The target is a bacterial RidA family protein.

Target sequence: MAQARQVFDNLRQTLAAAGCSFGDVVKVTLFLTDVSDRSRINSVRQEHFGASRPASTLVEVSALAVPGAKVEVEAIAVMPS

Starting antibody Fv, with heavy (HC) and light (LC) chains each numbered sequentially: VH: QVHLVQSGAEVKKPGASVKVSCKASGYTFTDYDIHWVRQAPGQRLEWMGWILTEYGITRYSQKFQDRVTITRDTSASTAYMELSSLRSEDTAVYYCALQIYGYTLTLTDIWGQGTMVTVSS VL: DIVMTQSPDSLAVSLGERATINCKSSQNLLNTLLNILDLAWYQQKPGQPPKLLFYWASNRASGVPDRFSGSGSGTDFTLTISSLQAEDVAVYYCHQDRSLPYTFGGGTKVEIK

The predicted pose of the binder on its target:
């Protein structure tokens, strides 16, 4: 499975376990080992967030903990009432 | 209806600088990166660099690293490429181009019209 | 630098016949972020900017006729025009954006025989 799709699928599952969807996300942070990959990840991001526009931060890092990892994503969501 | 519209042709002397503009319309400017590519007469296309329009982060071809500066003005939806210390070998058509990946395939024209820069004494 | 080698340098094909253009990269173009091939094909007519035909090796750009197809894997890529039309006379370039500096092939000029 493509790394980008895997990290967003993992995030979806984590959100769902908390009773949230991507629509409940107010902040997202993308960690890339190569910042030029942002343009490649945009379609996956749009697929999951759709019309939602959370606050977004992009960070280039020298490495991620998992060998060969090119991307990680984390999010902050507000629980629906 | 995405358009990249470039500034007009330039004639320069060796040692001068040129700044080419690339005005974007028809999409959210900060969603996509802009690349600069040139083509000398009869030669292949040559990538010069790009800019992440949202953040202003640039990467340059090592060949041009010391002479090229790529910038943008997000409020004007415009990218700029400045090439300094011009030589006759820099005579070329300079293009800005938009690379789009994934589901945003509504775009049919992702290159500007080109800007001819002629360097002659 | 990733070297992009196109063959042939020029190609003369009768109207309605198949034209085949090959491109080889000196390194594997697979990008594991999306499991895509970072290979694009461009068409360029005289006095015009390049026009994108395919991205990710085989994904058709908007407005590209069905007679064009792109294929390949790893380091070997092919652009095919199944039935050449007069408007297909152009120079065709492959392009990689897997690794900096991004590079283009030398081009293949397609002409009517």
């Amino acid at each position: 499975m493509a790394q980008a799709r895997q990290v967003f699928d993992n995030l979806r599952q984590t959100l769902a376990a908390a009773g949230c969807s991507f629509g409940d996300v107010v902040k997202v942070t993308l960690f890339l080992t190569d910042v030029s990959d942002r343009s490649r990840i945009n379609s996956v991001r749009q697929e999951h967030f759709g019309a939602s526009r959370p606050a977004s931060t992009l960070v280039e890092v020298s490495a991620l903990a998992v060998p060969g990892a090119k991307v990680e994503v984390e999010a902050i969501a507000v629980m629906p009432s | 209806q995405v358009h990249l519209v470039q500034s007009g042709a330039e004639v320069k002397k060796p040692g001068a600088s040129v700044k080419v503009s690339c005005k974007a319309s028809g999409y959210t400017f900060t969603d996509y990166d802009i690349h600069w590519v040139r083509q000398a007469p009869g030669q292949r296309l040559e990538w010069m660099g790009w800019i992440l329009t949202e953040y202003g982060i640039t990467r340059y071809s090592q060949k041009f690293q010391d002479r090229v500066t790529i910038t943008r003005d997000t409020s004007a939806s415009t990218a700029y490429m400045e090439l300094s210390s011009l030589r006759s070998e820099d005579t070329a058509v300079y293009y800005c181009a938009l690379q789009i990946y994934g589901y945003t395939l509504t775009l049919t024209d992702i290159w500007g019209q080109g800007t001819m820069v002629t360097v002659s004494s | 630098d990733i070297v992009m080698t196109q063959s042939p340098d020029s190609l003369a094909v009768s109207l309605g016949e198949r034209a085949t253009i090959n491109c080889k990269s000196s390194q594997n173009l697979l990008n594991t972020l999306l499991n895509i091939l970072d290979l694009a094909w461009y068409q360029q007519k005289p006095g015009q900017p390049p026009k994108l035909l395919f991205y990710w090796a085989s994904n058709r750009a908007s407005g590209v006729p069905d007679r064009f197809s792109g294929s390949g894997s790893g380091t070997d890529f092919t652009l095919t025009i199944s039935s050449l039309q007069a408007e297909d006379v152009a120079v065709y370039y492959c392009h990689q954006d897997r690794s900096l500096p991004y590079t283009f092939g030398g081009g293949t000029k397609v002409e009517i025989k």

All structures and binding effects here are computer predictions, not measurements.

## Design 1: HC D33Y

HC D33, in CDR-H1, just brushes target R38 and S39. Should we prioritize D33Y when choosing which binders to make?

No, predicted binding falls. The model cannot place this variant reliably, but a small acid plausibly suits the neighborhood of an arginine better than a bulky ring does. We keep the starting design.

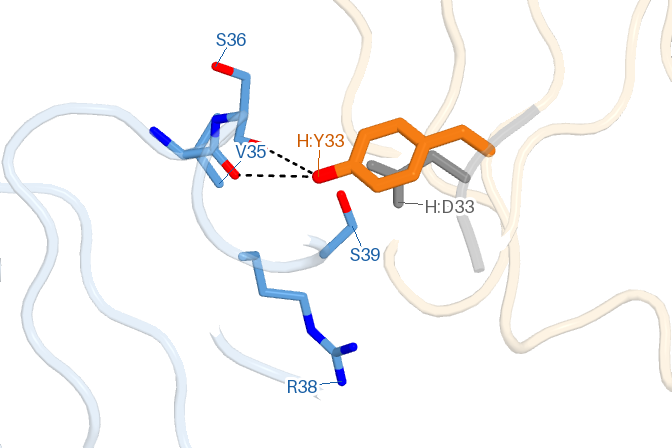
HC D33Y near target V35, S36, R38 and S39, with the old side chain gray, the new one orange and the target's residues blue. In every panel, a dashed line is a polar contact in that particular model; the text goes by what most predictions agree on, which may be fewer bonds.

## Design 2: LC N31S

LC N31, in CDR-L1, hydrogen-bonds to target D37. If the binder carried N31S, would its binding get stronger?

Yes, it is predicted to. The serine makes no lasting contact, but HC D33 gains a hydrogen bond to target S39, and LC Y102 gains one to target R40. Perhaps the smaller side chain lets its neighbors settle closer. This becomes the running best.

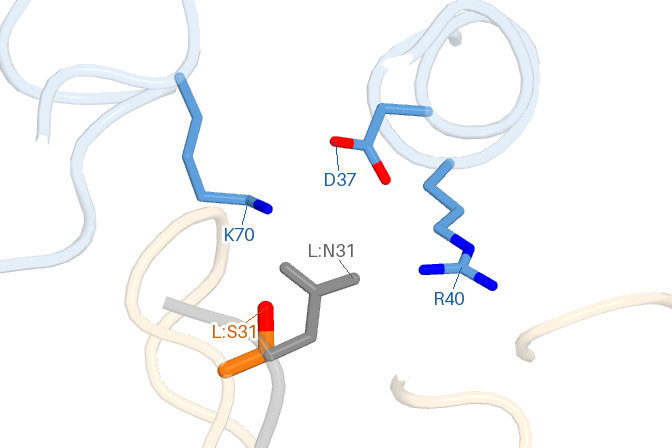
LC N31S with target D37, R40 and K70.

## Design 3: LC T32S/L33I

LC T32 hydrogen-bonds to target Q3, including backbone to backbone. LC L33 pairs its backbone with target Q3 and A4 and nestles among A4, D37, I41, K70 and V71. Is the T32S/L33I variant going to bind worse?

Yes, far worse in the prediction. No trustworthy structure emerges, and we cannot divide the blame between the substitutions. We drop the pair.

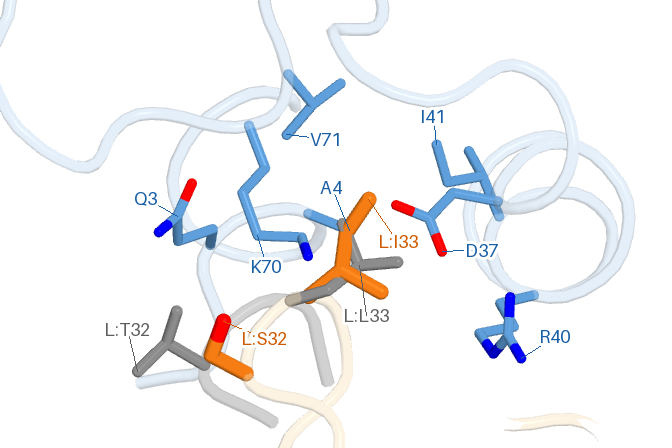
LC T32S/L33I with target Q3, A4, D37, R40, I41, K70 and V71.

## Design 4: LC L33I

Now take L33I alone, at the leucine lodged among target A4, D37, I41, K70 and V71. Does it leave binding better or worse than the running best?

Worse, the model says, and the pose is again uncertain. Isoleucine branches next to the backbone, which may be awkward for the loop as it currently sits. Leucine stays.

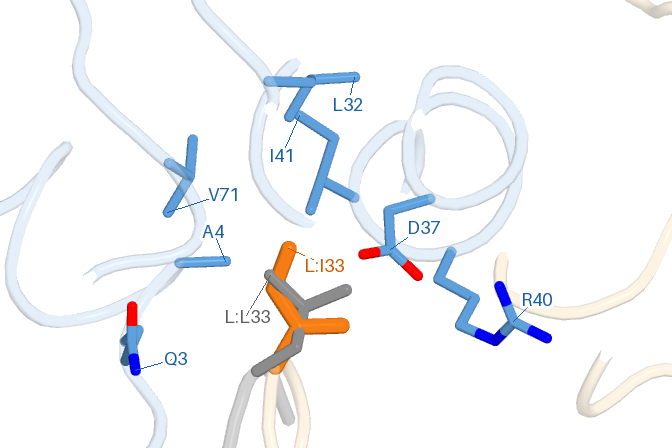
LC L33I with target Q3, A4, L32, D37, R40, I41 and V71.

## Design 5: HC D33S/Y55F

HC D33 hydrogen-bonds to target S39, while HC Y55, in CDR-H2, rests against target L58. If we make D33S/Y55F, do we lose affinity?

Yes, predicted affinity falls sharply, with no dependable structure to inspect. The pair removes a negative charge and a phenolic hydroxyl, and either could matter. Neither substitution is kept.

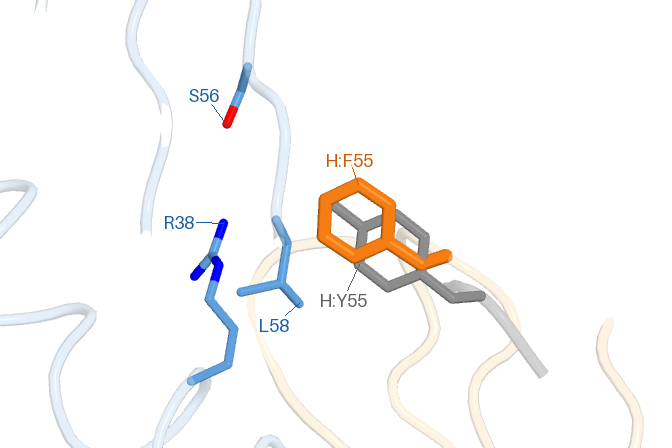
HC Y55F with target R38, S56 and L58.

## Design 6: LC T32S/Y102F

LC T32 hydrogen-bonds to target Q3, and LC Y102, in CDR-L3, to target R40. Does T32S/Y102F deserve priority?

Yes, predicted binding rises. LC S32 only grazes target K70, and LC F102 lies against target S36. HC D31 gains a backbone hydrogen bond to target Q46 and a salt bridge to R53. HC D33 trades its bond to target S39 for packing against R38, and HC W50 leaves target V35 and S36. The gain may come from this broad reseating, and we carry both substitutions forward.

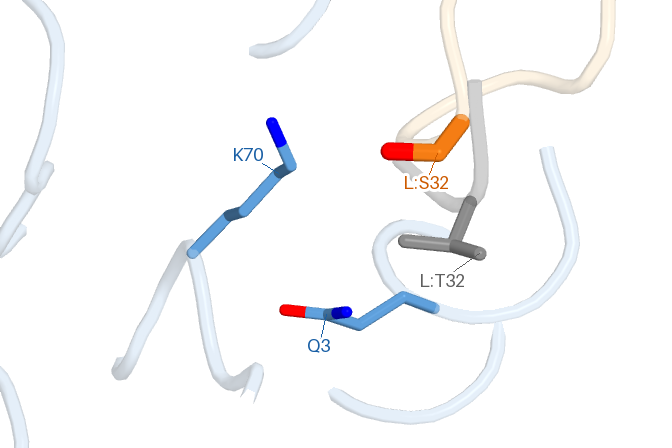
LC T32S with target Q3 and K70.

## Design 7: LC D38E

LC D38 forms a salt bridge with target R40. Would D38E strengthen binding?

No, it is predicted to weaken greatly, and the model finds no convincing pose. The charge is unchanged, so the extra methylene may be hard to accommodate in the present loop. Aspartate stays.

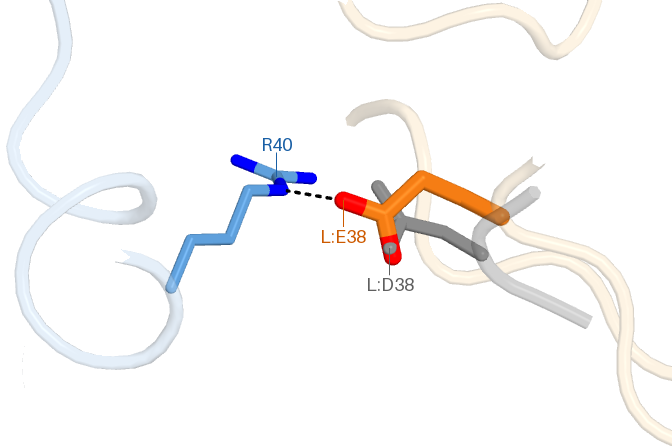
LC D38E with target R40.

## Design 8: HC T104I

HC T104, in CDR-H3, has no consistent contact with the target. Will the T104I variant bind worse?

Yes, it is predicted to. The isoleucine only skims target E47, and the contacts do not explain the loss. We keep threonine.

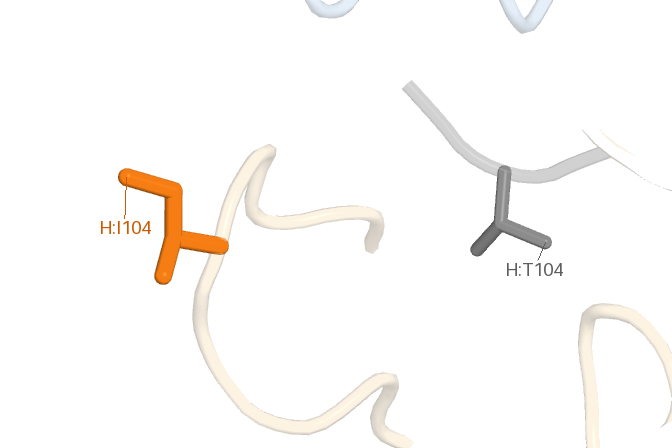
HC T104I, with the old binder overlaid on the new pose and no target residue near enough to draw.

## Design 9: LC I36Y

LC I36 lightly touches target R40. Is I36Y better or worse than the running best?

Neither; predicted binding is about equal. The tyrosine makes a similarly faint contact with target R5, so its ring probably finds little to grip. The running best is unchanged.

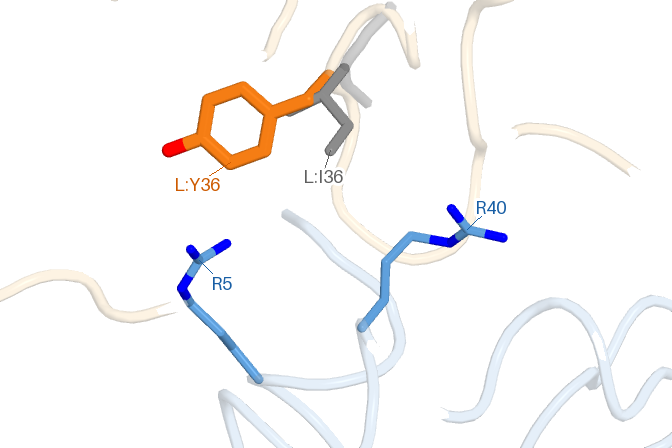
LC I36Y with target R5 and R40.

## Design 10: HC Y32V/L52P/E54Q

HC Y32 brushes target Q46, HC L52 leans on target R38, and HC E54 forms salt bridges with target R38 and R45. Does Y32V/L52P/E54Q cost us affinity?

Yes, a great deal in the prediction, and no reliable pose remains. Glutamine gives up the charge that pairs with the arginines, and proline could distort CDR-H2, but we cannot separate these effects from that of Y32V. All are discarded.

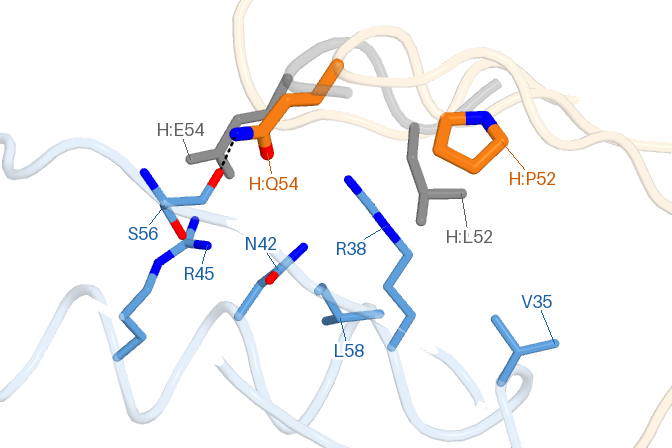
HC L52P/E54Q with target V35, R38, N42, R45, S56 and L58.

## Design 11: LC L33I

In the running best, LC L33 touches target A4, D37, I41 and K70, without its earlier backbone hydrogen bonds. Should we prioritize L33I here?

Yes, predicted binding rises. The isoleucine restores backbone pairing with target Q3 and A4 and contacts A4, D37, R40 and V71. LC S31 now hydrogen-bonds to target R40, LC I36 lies against that arginine, and LC L34 meets target A4.

Only LC T32S/Y102F distinguishes this background from that of design 4, so that pair apparently changes which shape fits here. We keep L33I.

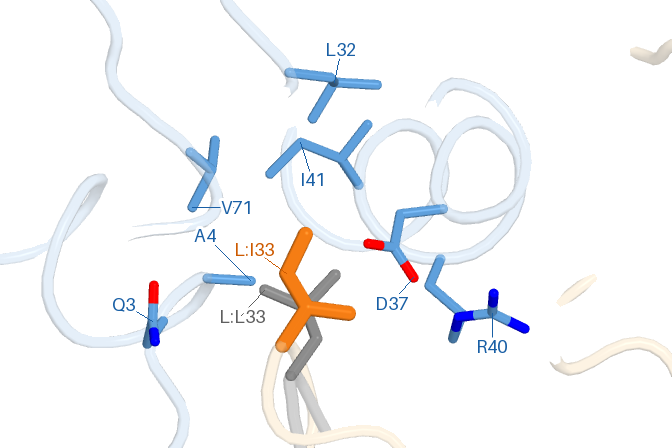
LC L33I with target Q3, A4, L32, D37, R40, I41 and V71.

## Design 12: HC Q99D

HC Q99, in CDR-H3, makes no persistent contact with the target. If the binder carried Q99D, would it hold on more tightly?

No, the model expects a weaker hold. The aspartate only just reaches target S39. HC Y55 gains a hydrogen bond to target R45, but HC D31 loses its backbone bond to target N42, HC D33 its packing against target R38, and HC Y103 its packing against target R5. In this setting the losses seem to outweigh the gain, and glutamine stays.

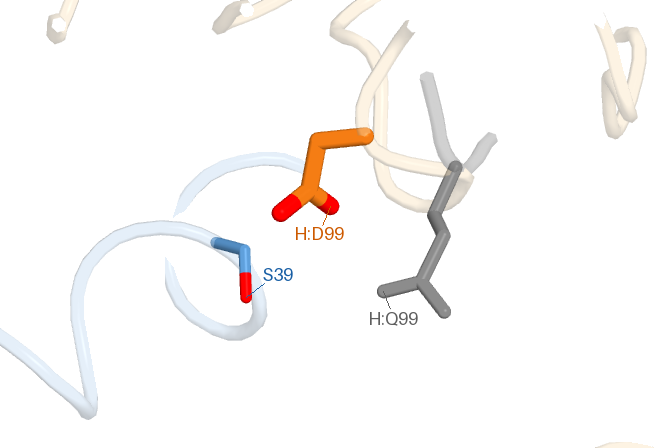
HC Q99D with target S39.

## Design 13: LC D38E

With LC I33 in place, LC D38 both lies against target R40 and forms a salt bridge with it. Is D38E going to bind worse in this background?

Yes, predicted binding is far worse, although glutamate keeps both interactions. LC S31 loses its hydrogen bond to target R40, and HC D33 and W50 lose their packing against target R38. New contacts, from HC W50 to target V35, HC Y101 to R40 and LC I33 to I41, apparently do not compensate. The longer acid may be nudging its neighbors out of position, and we keep aspartate.

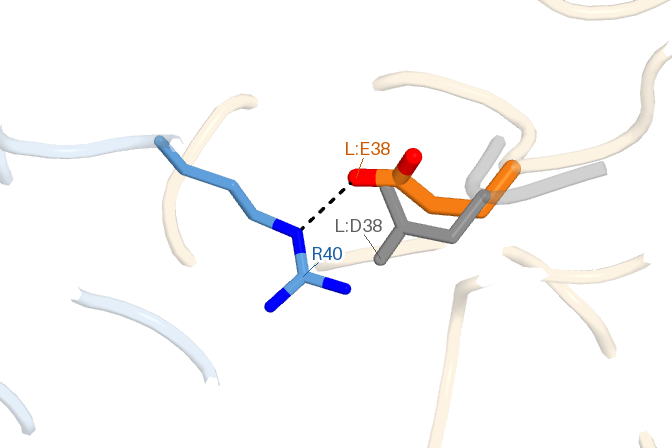
LC D38E with target R40.

## Design 14: HC T28I/Q99D/Y103S

HC T28 and Q99 have no stable target contacts, whereas HC Y103 hydrogen-bonds to target R5 and lies against R5, V44 and E47. Does T28I/Q99D/Y103S leave binding better or worse?

Better, according to the prediction. HC I28 grazes target R53, HC D99 hydrogen-bonds to target S39, and HC S103 is clear of the target. LC S31 loses its bond to target R40. Since Q99D alone was unfavorable, its companions matter; perhaps removing the large ring lets CDR-H3 bring the aspartate into place. The whole set is carried forward.

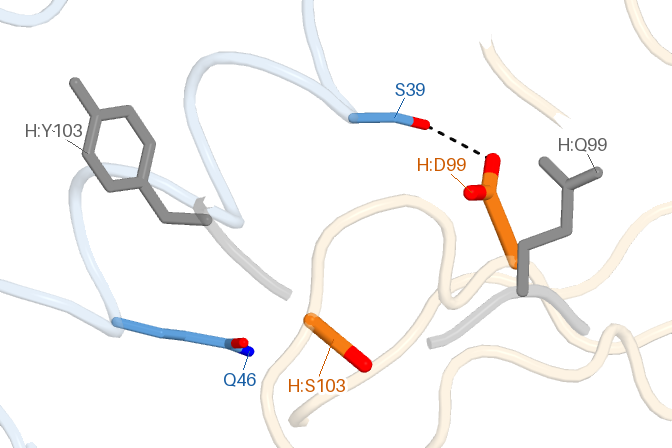
HC Q99D/Y103S with target S39 and Q46, the old binder overlaid on the new pose.

## Design 15: LC N35S/I36T/D38E

LC N35 skims target A2, LC I36 rests against target R40, and LC D38 forms a salt bridge with that arginine. If we make N35S/I36T/D38E, do we lose affinity?

No, we are predicted to gain it. LC S35 brushes target M1 and A2, LC T36 lets go, and LC E38 lies along target R40 with the salt bridge intact. LC S31 hydrogen-bonds to and presses against R40, and HC Y101 meets target S39, while LC I33 and L34 release target V71 and A4, respectively.

Smaller neighbors may make room for the glutamate, though the heavy chain has also changed since design 13. This is the new running best.

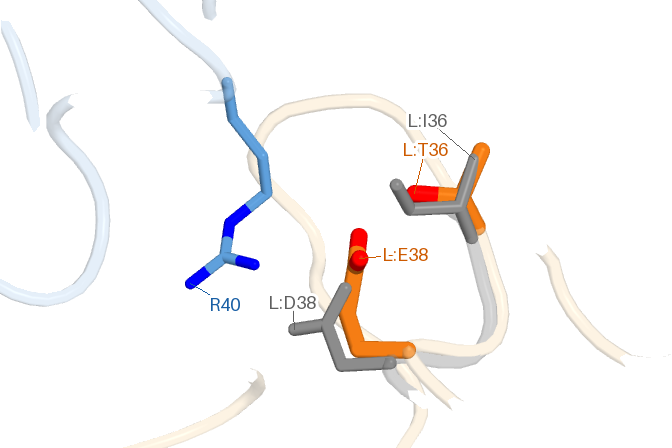
LC I36T/D38E with target R40.

## Design 16: HC D31V and LC S31R/L100I

HC D31 bonds through its backbone to target N42 and Q46 and forms a salt bridge with R53. LC S31 hydrogen-bonds to target R40. LC L100 covers target V35 and S36, with a backbone bond to S36. Should we prioritize HC D31V with LC S31R/L100I?

No, predicted binding drops steeply. HC V31 only grazes target N42 and Q46, and LC I100 retains just the packing against target S36. LC R31 gains hydrogen bonds to target S36 and a salt bridge to D37, but puts a positive charge beside R40. LC S32 also loses its backbone pairing with target Q3. Repulsion and lost contacts could both contribute, and we keep none of these substitutions.

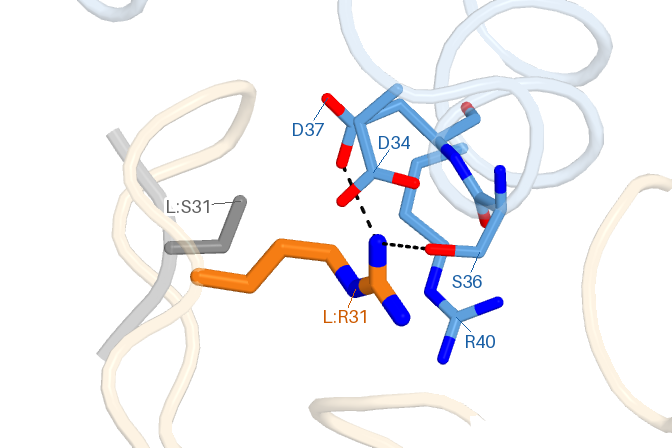
LC S31R with target D34, S36, D37 and R40.

## Design 17: LC S32K

LC S32 pairs its backbone with target Q3 and hydrogen-bonds to target K70. Would S32K make binding stronger?

No, predicted binding stays about the same. The lysine only brushes target A2, Q3 and K70, while LC I33 regains target V71, which may offset the lost bonds. Serine stays.

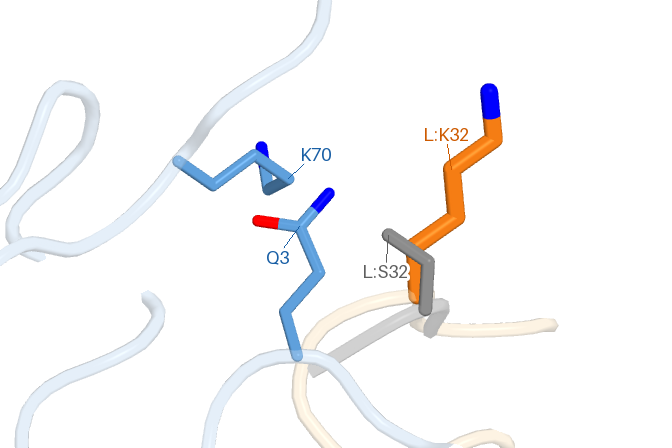
LC S32K with target Q3 and K70.

## What the target asks of a binder

The best overall is design 15, carrying HC T28I/Q99D/Y103S and LC N31S/T32S/L33I/N35S/I36T/D38E/Y102F. Its interface is modelled with confidence, and it is predicted to bind far better than the starting design.

Its sequence is: VH: QVHLVQSGAEVKKPGASVKVSCKASGYIFTDYDIHWVRQAPGQRLEWMGWILTEYGITRYSQKFQDRVTITRDTSASTAYMELSSLRSEDTAVYYCALDIYGSTLTLTDIWGQGTMVTVSS VL: DIVMTQSPDSLAVSLGERATINCKSSQNLLSSILSTLELAWYQQKPGQPPKLLFYWASNRASGVPDRFSGSGSGTDFTLTISSLQAEDVAVYYCHQDRSLPFTFGGGTKVEIK

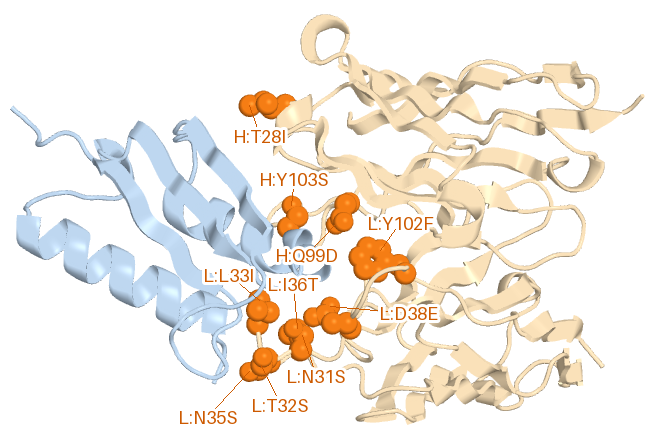
The whole final complex, with the target pale blue, the binder pale orange and the side chains that differ from the start as orange spheres.

The predictions favor acids facing the target's arginines, with nonpolar side chains alongside. HC D33 and E54 pair with target R38, which HC W50, L52 and Y55 flank. HC E54 also reaches target R45, and HC D31 reaches R53. Target R40 takes an acid at LC 38, a small hydroxyl at LC 31, backbone bonds from LC D97 and R98, and packing from LC I33, LC L34 and HC Y101.

Around these arginines, the favored design uses an aliphatic residue at LC 33, backbone-paired with target Q3 and A4, and nonpolar LC L100 and F102 at target S36. HC D99 hydrogen-bonds to target S39, and HC R59 supplies a positive charge for target E60.

The predictions argue against tyrosine at HC 33 and isoleucine at HC 104. They also disfavor the combinations that remove the acid at HC 31, 33 or 54, including the one that puts an arginine beside target R40. Finally, avoid judging a substitution apart from its background: LC L33I, LC D38E and HC Q99D each lower predicted binding in one setting, yet all belong to the best design.